Designing a minibinder for a Thermus excisionase-family protein

The target is an excisionase-family DNA-binding protein from Thermus.

Target sequence: MPLPDKPLFTVKEAAEYLGIPQAQVYQLCRSLVWPRLASVRLGRRIYIPRQAIERWLEEVANQNAQGANLGVRYGRSALER

Starting binder: SNNNNLEGFKLSDDMIEAIIKEFIKEVKELIELLKKDPEKALRDLDELLEDVIDVIKRLKKQGSPPHLIQQMEDIKNLIIRLIKEFRQ

The predicted pose of the binder on its target:
Amino acid sequence: MPLPDKPLFTVKEAAEYLGIPQAQVYQLCRSLVWPRLASVRLGRRIYIPRQAIERWLEEVANQNAQGANLGVRYGRSALER
Amino acid sequence: SNNNNLEGFKLSDDMIEAIIKEFIKEVKELIELLKKDPEKALRDLDELLEDVIDVIKRLKKQGSPPHLIQQMEDIKNLIIRLIKEFRQ
Repeated sequence: MPLPDKPLFTVKEAAEYLGIPQAQVYQLCRSLVWPRLASVRLGRRIYIPRQAIERWLEEVANQNAQGANLGVRYGRSALER
Repeated sequence: SNNNNLEGFKLSDDMIEAIIKEFIKEVKELIELLKKDPEKALRDLDELLEDVIDVIKRLKKQGSPPHLIQQMEDIKNLIIRLIKEFRQ
């Protein structure tokens, strides 16, 4: 599913686009797992800006290229799969 | 806030409009749920009211346009009326 043309996504929408469980999206937003997924918290609700998803995907791609040369030393992401 | 929260992030008008649309959708779903399971719908409306109030506070704090704040206030008032109507 392509990323819908909208500026802000729920955790559910981000999970659907990335093809991962919602629990993993929450982990990316909260944990020290690298790369982190930036989010905006509004009370109990978590929203993920489009640019946060795009930047996260760029960072994952950069880490995979660097990891292939250096090995995975830190912060292996559950989402690399 | 969590470690990955964007500090100082200002929600754009388009982002606020997307949030408003999501709340409207949720209210419509809860209006339908009131027909099937009113006790659950009322609990969910109480929770949704809390979420709407939090959004209004954030929009006021960041100085969002009054018409967007008013749309959220209208959603809040609708939720309050639904709760009063059905909790009798």

All structures and effects described here come from computation, not from experiment.

What happens when the binder takes p.Leu11Asn, p.Glu26Leu and p.Val55Met? Its Leu11 and Val55 rest against target Leu42, and Glu26 forms a salt bridge with target Arg45.

Prediction: The calculation strongly disfavors this trial and finds no reliable pose. Lost hydrophobic cover, a lost charge pair or crowding could each be responsible.

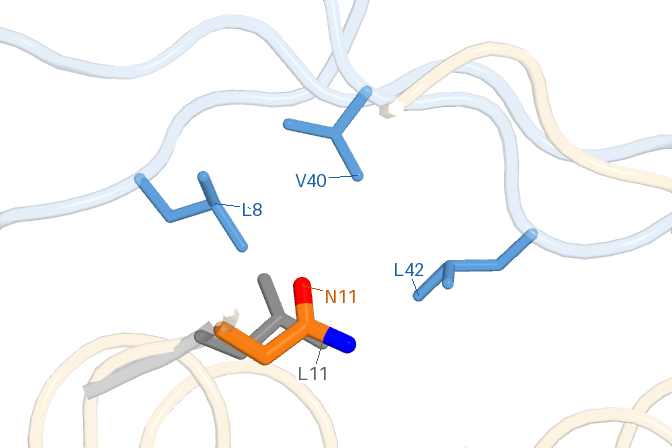
Binder p.Leu11Asn, overlaid on the earlier pose near target Leu8, Val40 and Leu42, with the old side chain gray, the new one orange and target residues blue. Throughout, dashed lines are the polar contacts of just the one model drawn; the discussion ignores those that don't recur across predictions.

How do p.Leu6Met and p.Asp54Glu fare? Binder Leu6 touches target Ala38, Val40 and Pro49 and shares a backbone hydrogen bond with target Ser39. Binder Asp54 touches target Gly43.

Prediction: Binding is essentially unchanged, and the starting design remains the incumbent, the best so far. Both replacements keep similar neighbors, probably because they keep similar chemistry.

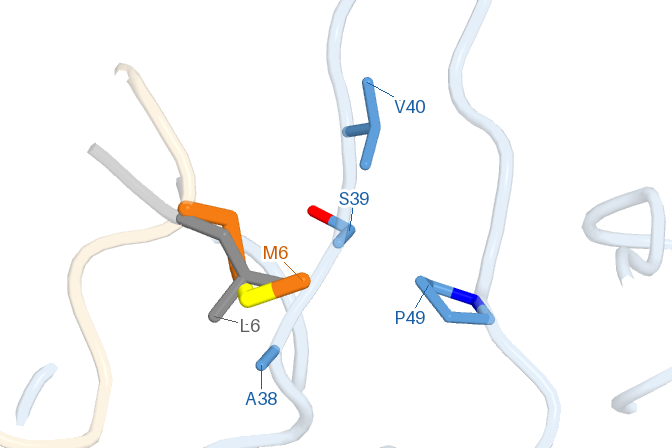
Binder p.Leu6Met with target Ala38, Ser39, Val40 and Pro49.

What about p.Asn5Met with p.Leu11Glu? Binder Asn5 hydrogen-bonds to the backbone of target Arg41, while Leu11 covers target Leu42.

Prediction: The variant is a poorer predicted binder, with no dependable placement. Putting a charge against a hydrocarbon side chain may be costly, as may removing the asparagine's amide.

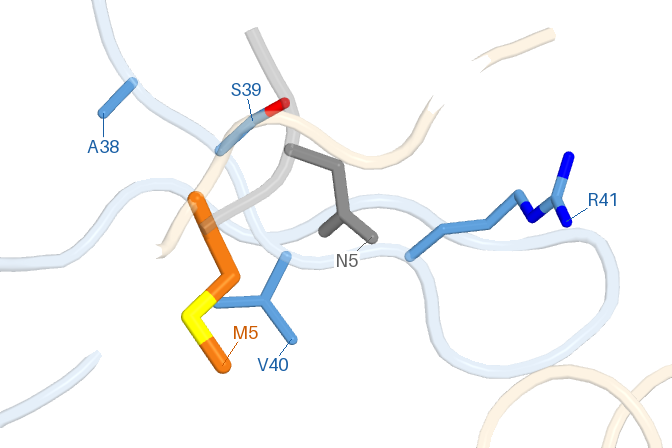
Binder p.Asn5Met near target Ser39, Val40 and Arg41.

What do p.Phe23Met, p.Lys25Glu and p.Ser64Thr do? Of these binder residues, only Phe23 has a steady partner, target Arg45.

Prediction: They are expected to hurt. Met23 only grazes that arginine, and binder Asp51 loses its salt bridge to target Arg44. An aromatic ring may support the arginine better than a flexible chain does.

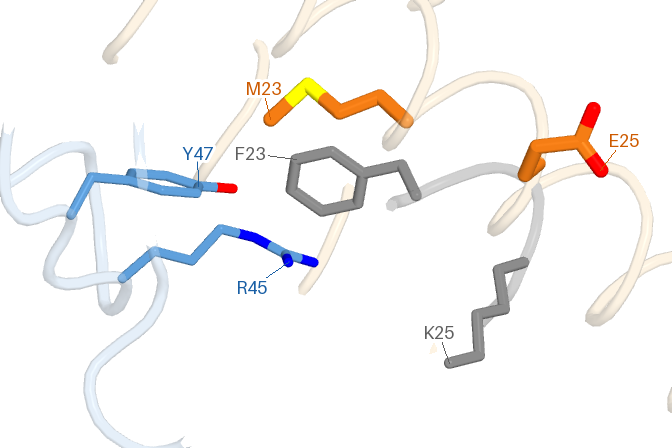
Binder p.Phe23Met and p.Lys25Glu with target Arg45 and Tyr47.

How does the binder respond to p.Ala18Ile, p.Glu22Asp and p.Asp51Ser? In its first helix, Ala18 has no steady contact and Glu22 lies near the like-charged target Glu13. In its second, Asp51 pairs with target Arg44 and Arg45.

Prediction: The calculation favors this trial, which becomes the incumbent. The pose shifts, and Ile18 reaches target Lys6, Pro7 and Leu8. Asp22 forms a salt bridge with target Arg45 and a hydrogen bond with target Tyr47, while Ser51 bonds to the backbone of target Arg44. Added packing and a better-placed charge plausibly outweigh the lost salt bridges.

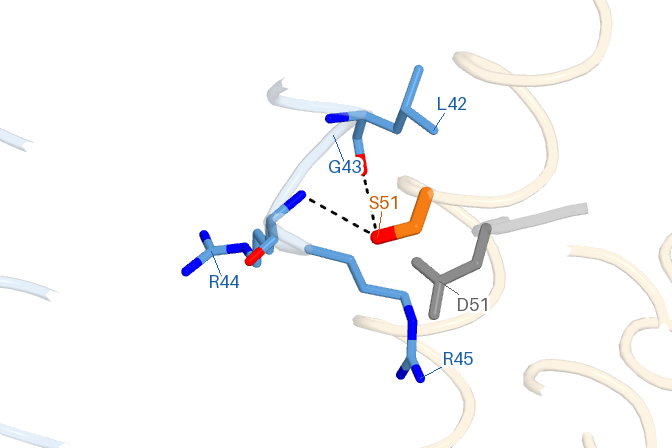
Binder p.Asp51Ser with target Leu42, Gly43, Arg44 and Arg45.

What follows from p.Asn3Glu, p.Asp54Tyr and p.Arg58Met? Binder Asn3 touches target Arg55. Binder Asp54 and Arg58 flank target Leu42, with Asp54 also hydrogen-bonding to the backbone of target Gly43.

Prediction: This variant is predicted to bind more weakly. Glu3 finds no partner, and although Tyr54 and Met58 still pack, the backbone bonds from binder positions 51 and 54 disappear. This target loop may prefer small polar neighbors.

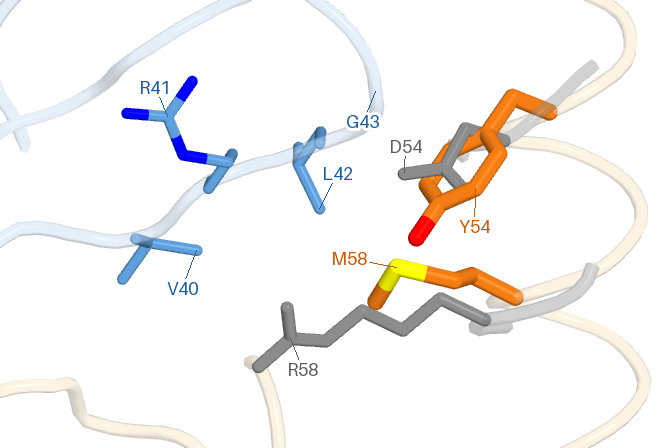
Binder p.Asp54Tyr and p.Arg58Met near target Arg41, Leu42 and Gly43.

What is the effect of p.Leu6His, p.Leu11Arg and p.Asp14Ala? Binder Leu6 lies along target Ala38 to Val40, Leu11 meets target Leu42, and Asp14 brushes target Pro7.

Prediction: The result is a far poorer predicted binder whose pose is uncertain. Making two hydrophobic contact residues polar is a likely cause.

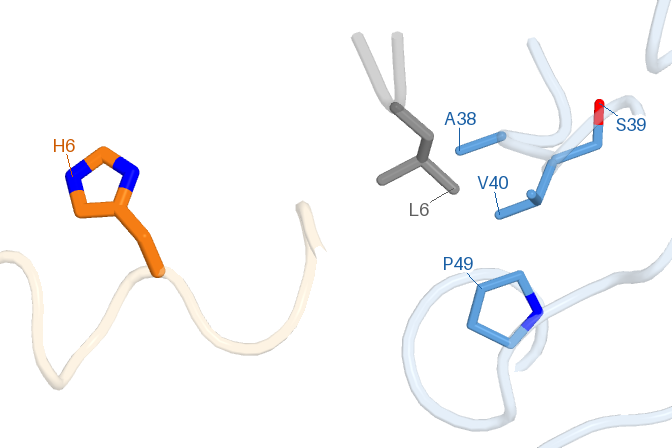
Binder p.Leu6His, overlaid on the earlier pose near target Ala38, Val40 and Pro49.

How about p.Leu11Met and p.Arg58Phe? Both original binder residues lean on target Leu42.

Prediction: The pair is expected to hurt badly. Phe58 keeps the contact, but Met11 scarcely reaches target Val40 and Leu42, and binder Ser51 and Asp54 lose their bonds to the target backbone. Shape may matter here as well as hydrophobicity.

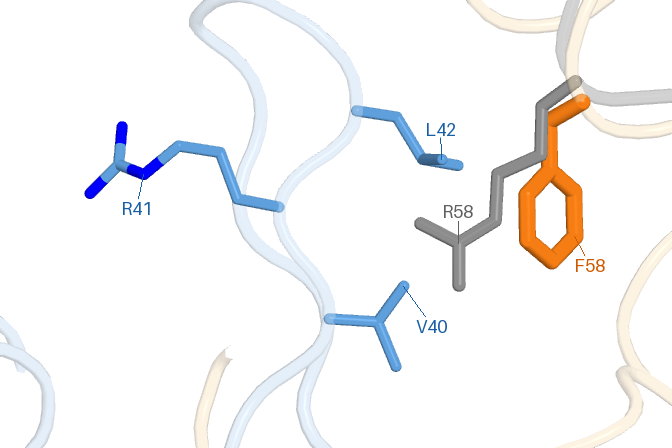
Binder p.Arg58Phe with target Val40, Arg41 and Leu42.

Where do p.Leu11Thr, p.Ile19Leu and p.Val55Tyr lead? All three binder positions touch target Leu42, and Ile19 also meets target Leu8 and Tyr47.

Prediction: They are strongly disfavored by the calculation, and no convincing pose emerges. Reshaping three neighbors of one leucine may spoil a close fit.

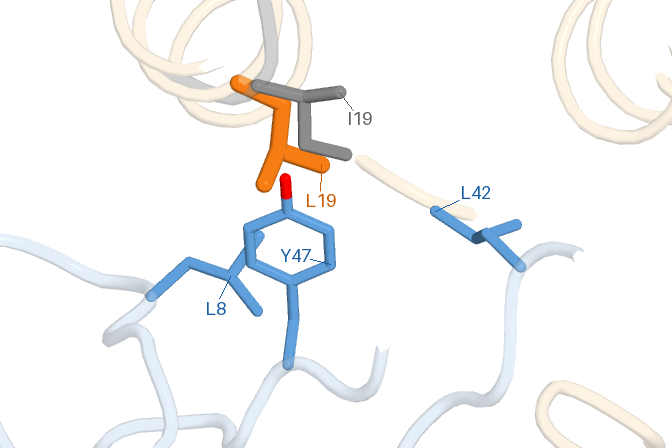
Binder p.Ile19Leu, overlaid on the earlier pose near target Leu8, Leu42 and Tyr47.

What comes of p.Asn4Ser, p.Leu11Val and p.Arg58Lys? Binder Asn4 has no steady contact in this incumbent, while Leu11 and Arg58 border target Leu42.

Prediction: The variant is predicted to bind much more weakly. Ser4 stays unengaged and Lys58 keeps its contact, but Val11 leaves target Leu42 and only skims target Val40. Valine may be too short.

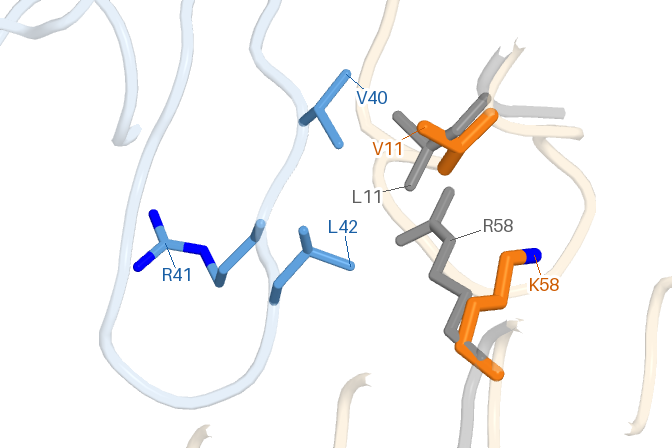
Binder p.Arg58Lys and p.Leu11Val with target Val40, Arg41 and Leu42.

How do p.Ile19Val, p.Phe23Tyr and p.Glu26Asp compare? Binder Ile19 spans target Leu8, Leu42 and Tyr47. Binder Phe23 rests on target Arg45, which Glu26 now hardly touches.

Prediction: The calculation disfavors them. Tyr23 keeps its contact with target Arg45 and Asp26 gains a salt bridge to it, but Val19 no longer reaches target Leu8. The lost packing may outweigh the new charge pair.

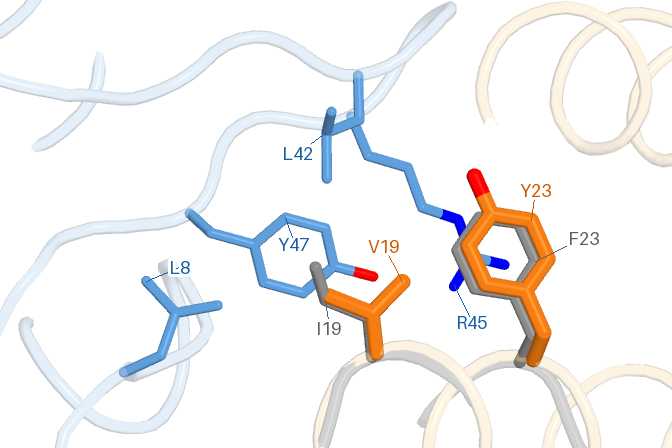
Binder p.Ile19Val and p.Phe23Tyr with target Leu8, Leu42, Arg45 and Tyr47.

What happens with p.Asp14Glu and p.Glu26Ala? The two binder acids make only glancing contact, with target Pro7 and Arg45 respectively.

Prediction: This is a better predicted binder and the new incumbent. Glu14 settles against target Pro7, presumably through its extra methylene. Ala26 remains marginal, suggesting that an acid is dispensable there in this pose.

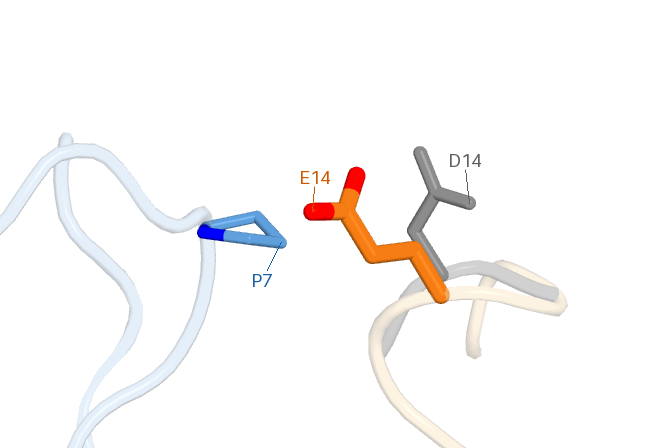
Binder p.Asp14Glu with target Pro7.

What do p.Phe23Tyr, p.Val55Ala and p.Lys57Arg bring? Binder Phe23 touches target Arg45 and Tyr47, Val55 touches target Leu42, and Lys57 has no steady partner.

Prediction: The variant is predicted to bind more tightly and takes over as incumbent. Tyr23 stays on target Arg45, Ala55 stays on target Leu42, and Arg57 remains free. Binder Leu11 gains contact with target Val40, and Glu50 with target Gly43. The smaller alanine may allow closer seating, though no change is isolated, and Tyr23 also appeared in a disfavored trial.

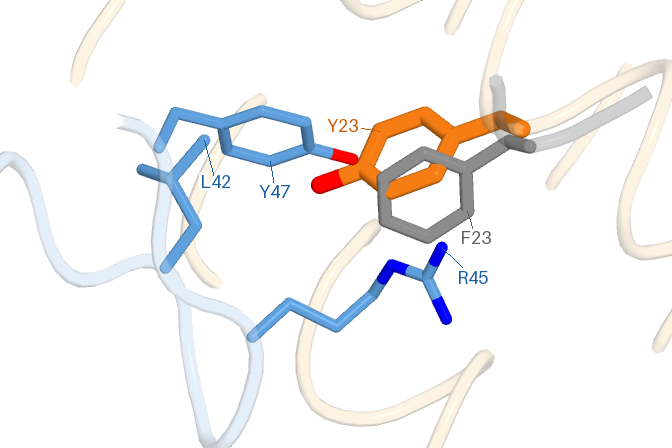
Binder p.Phe23Tyr with target Leu42, Arg45 and Tyr47.

What about p.Asn3Gly, p.Asn4Ile and p.Leu6Tyr? Binder Asn3 is now free, while Asn4 hydrogen-bonds to the backbone at target Leu28, Cys29 and Ser39. Binder Leu6 lies against target Ala38 to Val40 and Pro49.

Prediction: The calculation is neutral, so the incumbent stays. Ile4 gives up those bonds, while Tyr6 keeps the leucine's packing and adds target Ala52. Loss and gain may cancel.

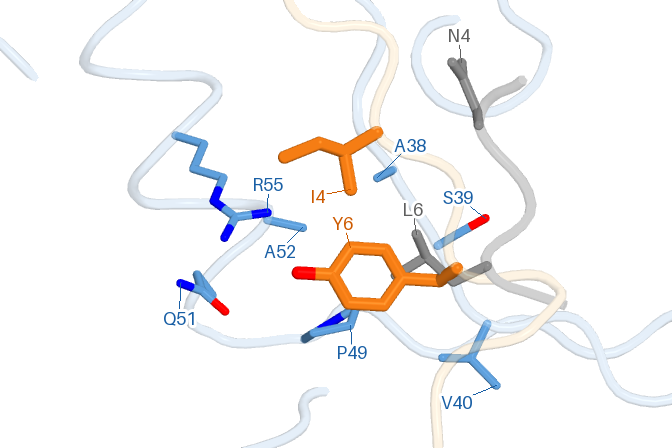
Binder p.Leu6Tyr and p.Asn4Ile near target Ala38, Ser39, Val40, Pro49 and Ala52.

How do p.Ile24Ser, p.Lys25Gln and p.Glu47Asp fare? Binder Ile24 and Lys25 have no steady target contact, and Glu47 forms a salt bridge with target Arg44.

Prediction: Binding is about the same, and the changes are not kept. Asp47 preserves the salt bridge, so either acid seems to serve.

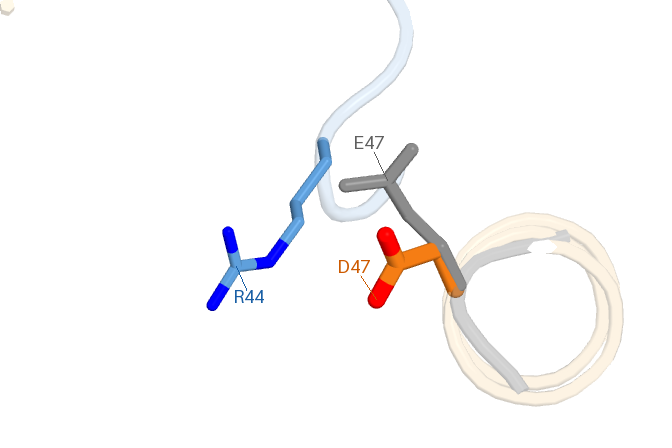
Binder p.Glu47Asp with target Arg44.

What results from p.Phe9Tyr, p.Ile19Met and p.Tyr23Leu? Binder Phe9 covers target Val40 and Pro49, Ile19 touches target Leu8, Leu42 and Tyr47, and Tyr23 supports target Arg45.

Prediction: These changes are expected to hurt greatly. The pose shifts, and although Met19 keeps its partners, Tyr9 trades target Val40 for Gln51 and Leu23 trades target Arg45 for Leu42. Losing the ring at binder position 23 may again contribute.

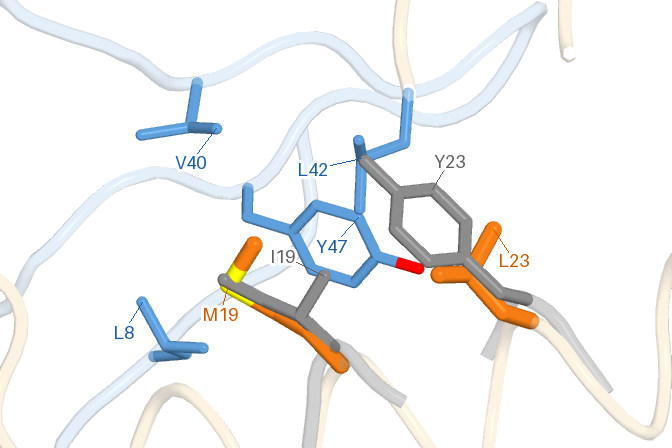
Binder p.Ile19Met and p.Tyr23Leu near target Leu8, Val40, Leu42 and Tyr47, with the old binder overlaid on the new pose.

The best design carries p.Asp14Glu, p.Ala18Ile, p.Glu22Asp, p.Phe23Tyr, p.Glu26Ala, p.Asp51Ser, p.Val55Ala and p.Lys57Arg. It is a far better predicted binder than the start, with a confidently modelled interface.

Final binder: SNNNNLEGFKLSDEMIEIIIKDYIKAVKELIELLKKDPEKALRDLDELLESVIDAIRRLKKQGSPPHLIQQMEDIKNLIIRLIKEFRQ

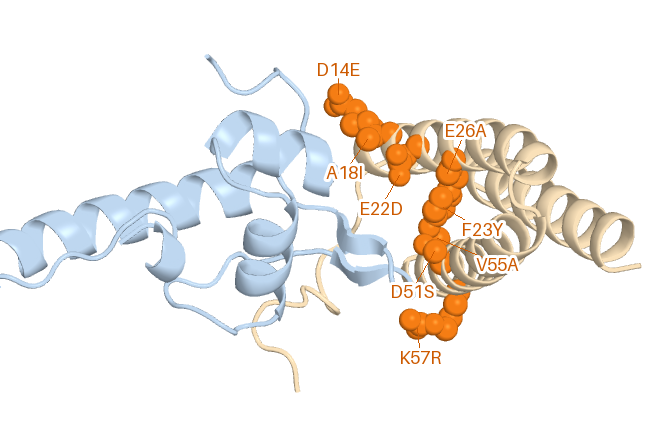
The final complex, with the target pale blue, the binder pale orange and side chains that differ from the start as orange spheres.

Against this target, the predictions favor well-fitted hydrophobic cover. Binder Leu6, Phe9 and Leu11 gather around target Val40, while Ile19 and Ala55 meet target Leu42. Target Pro7 takes contacts from binder Glu14, Met15 and Ile18. Every trial replacing binder Leu11 or Ile19 is disfavored, though always alongside other changes, whereas position 6 accepts methionine or tyrosine in the combinations tried.

The predictions also favor an aromatic ring at binder position 23 and an aspartate at 22 for target Arg45, an acid at 47 for target Arg44, and small polar residues at 51 and 54 to bond with the nearby target backbone. They argue for avoiding polar or shorter replacements of binder Leu11, and added bulk at binder position 55 beside target Leu42.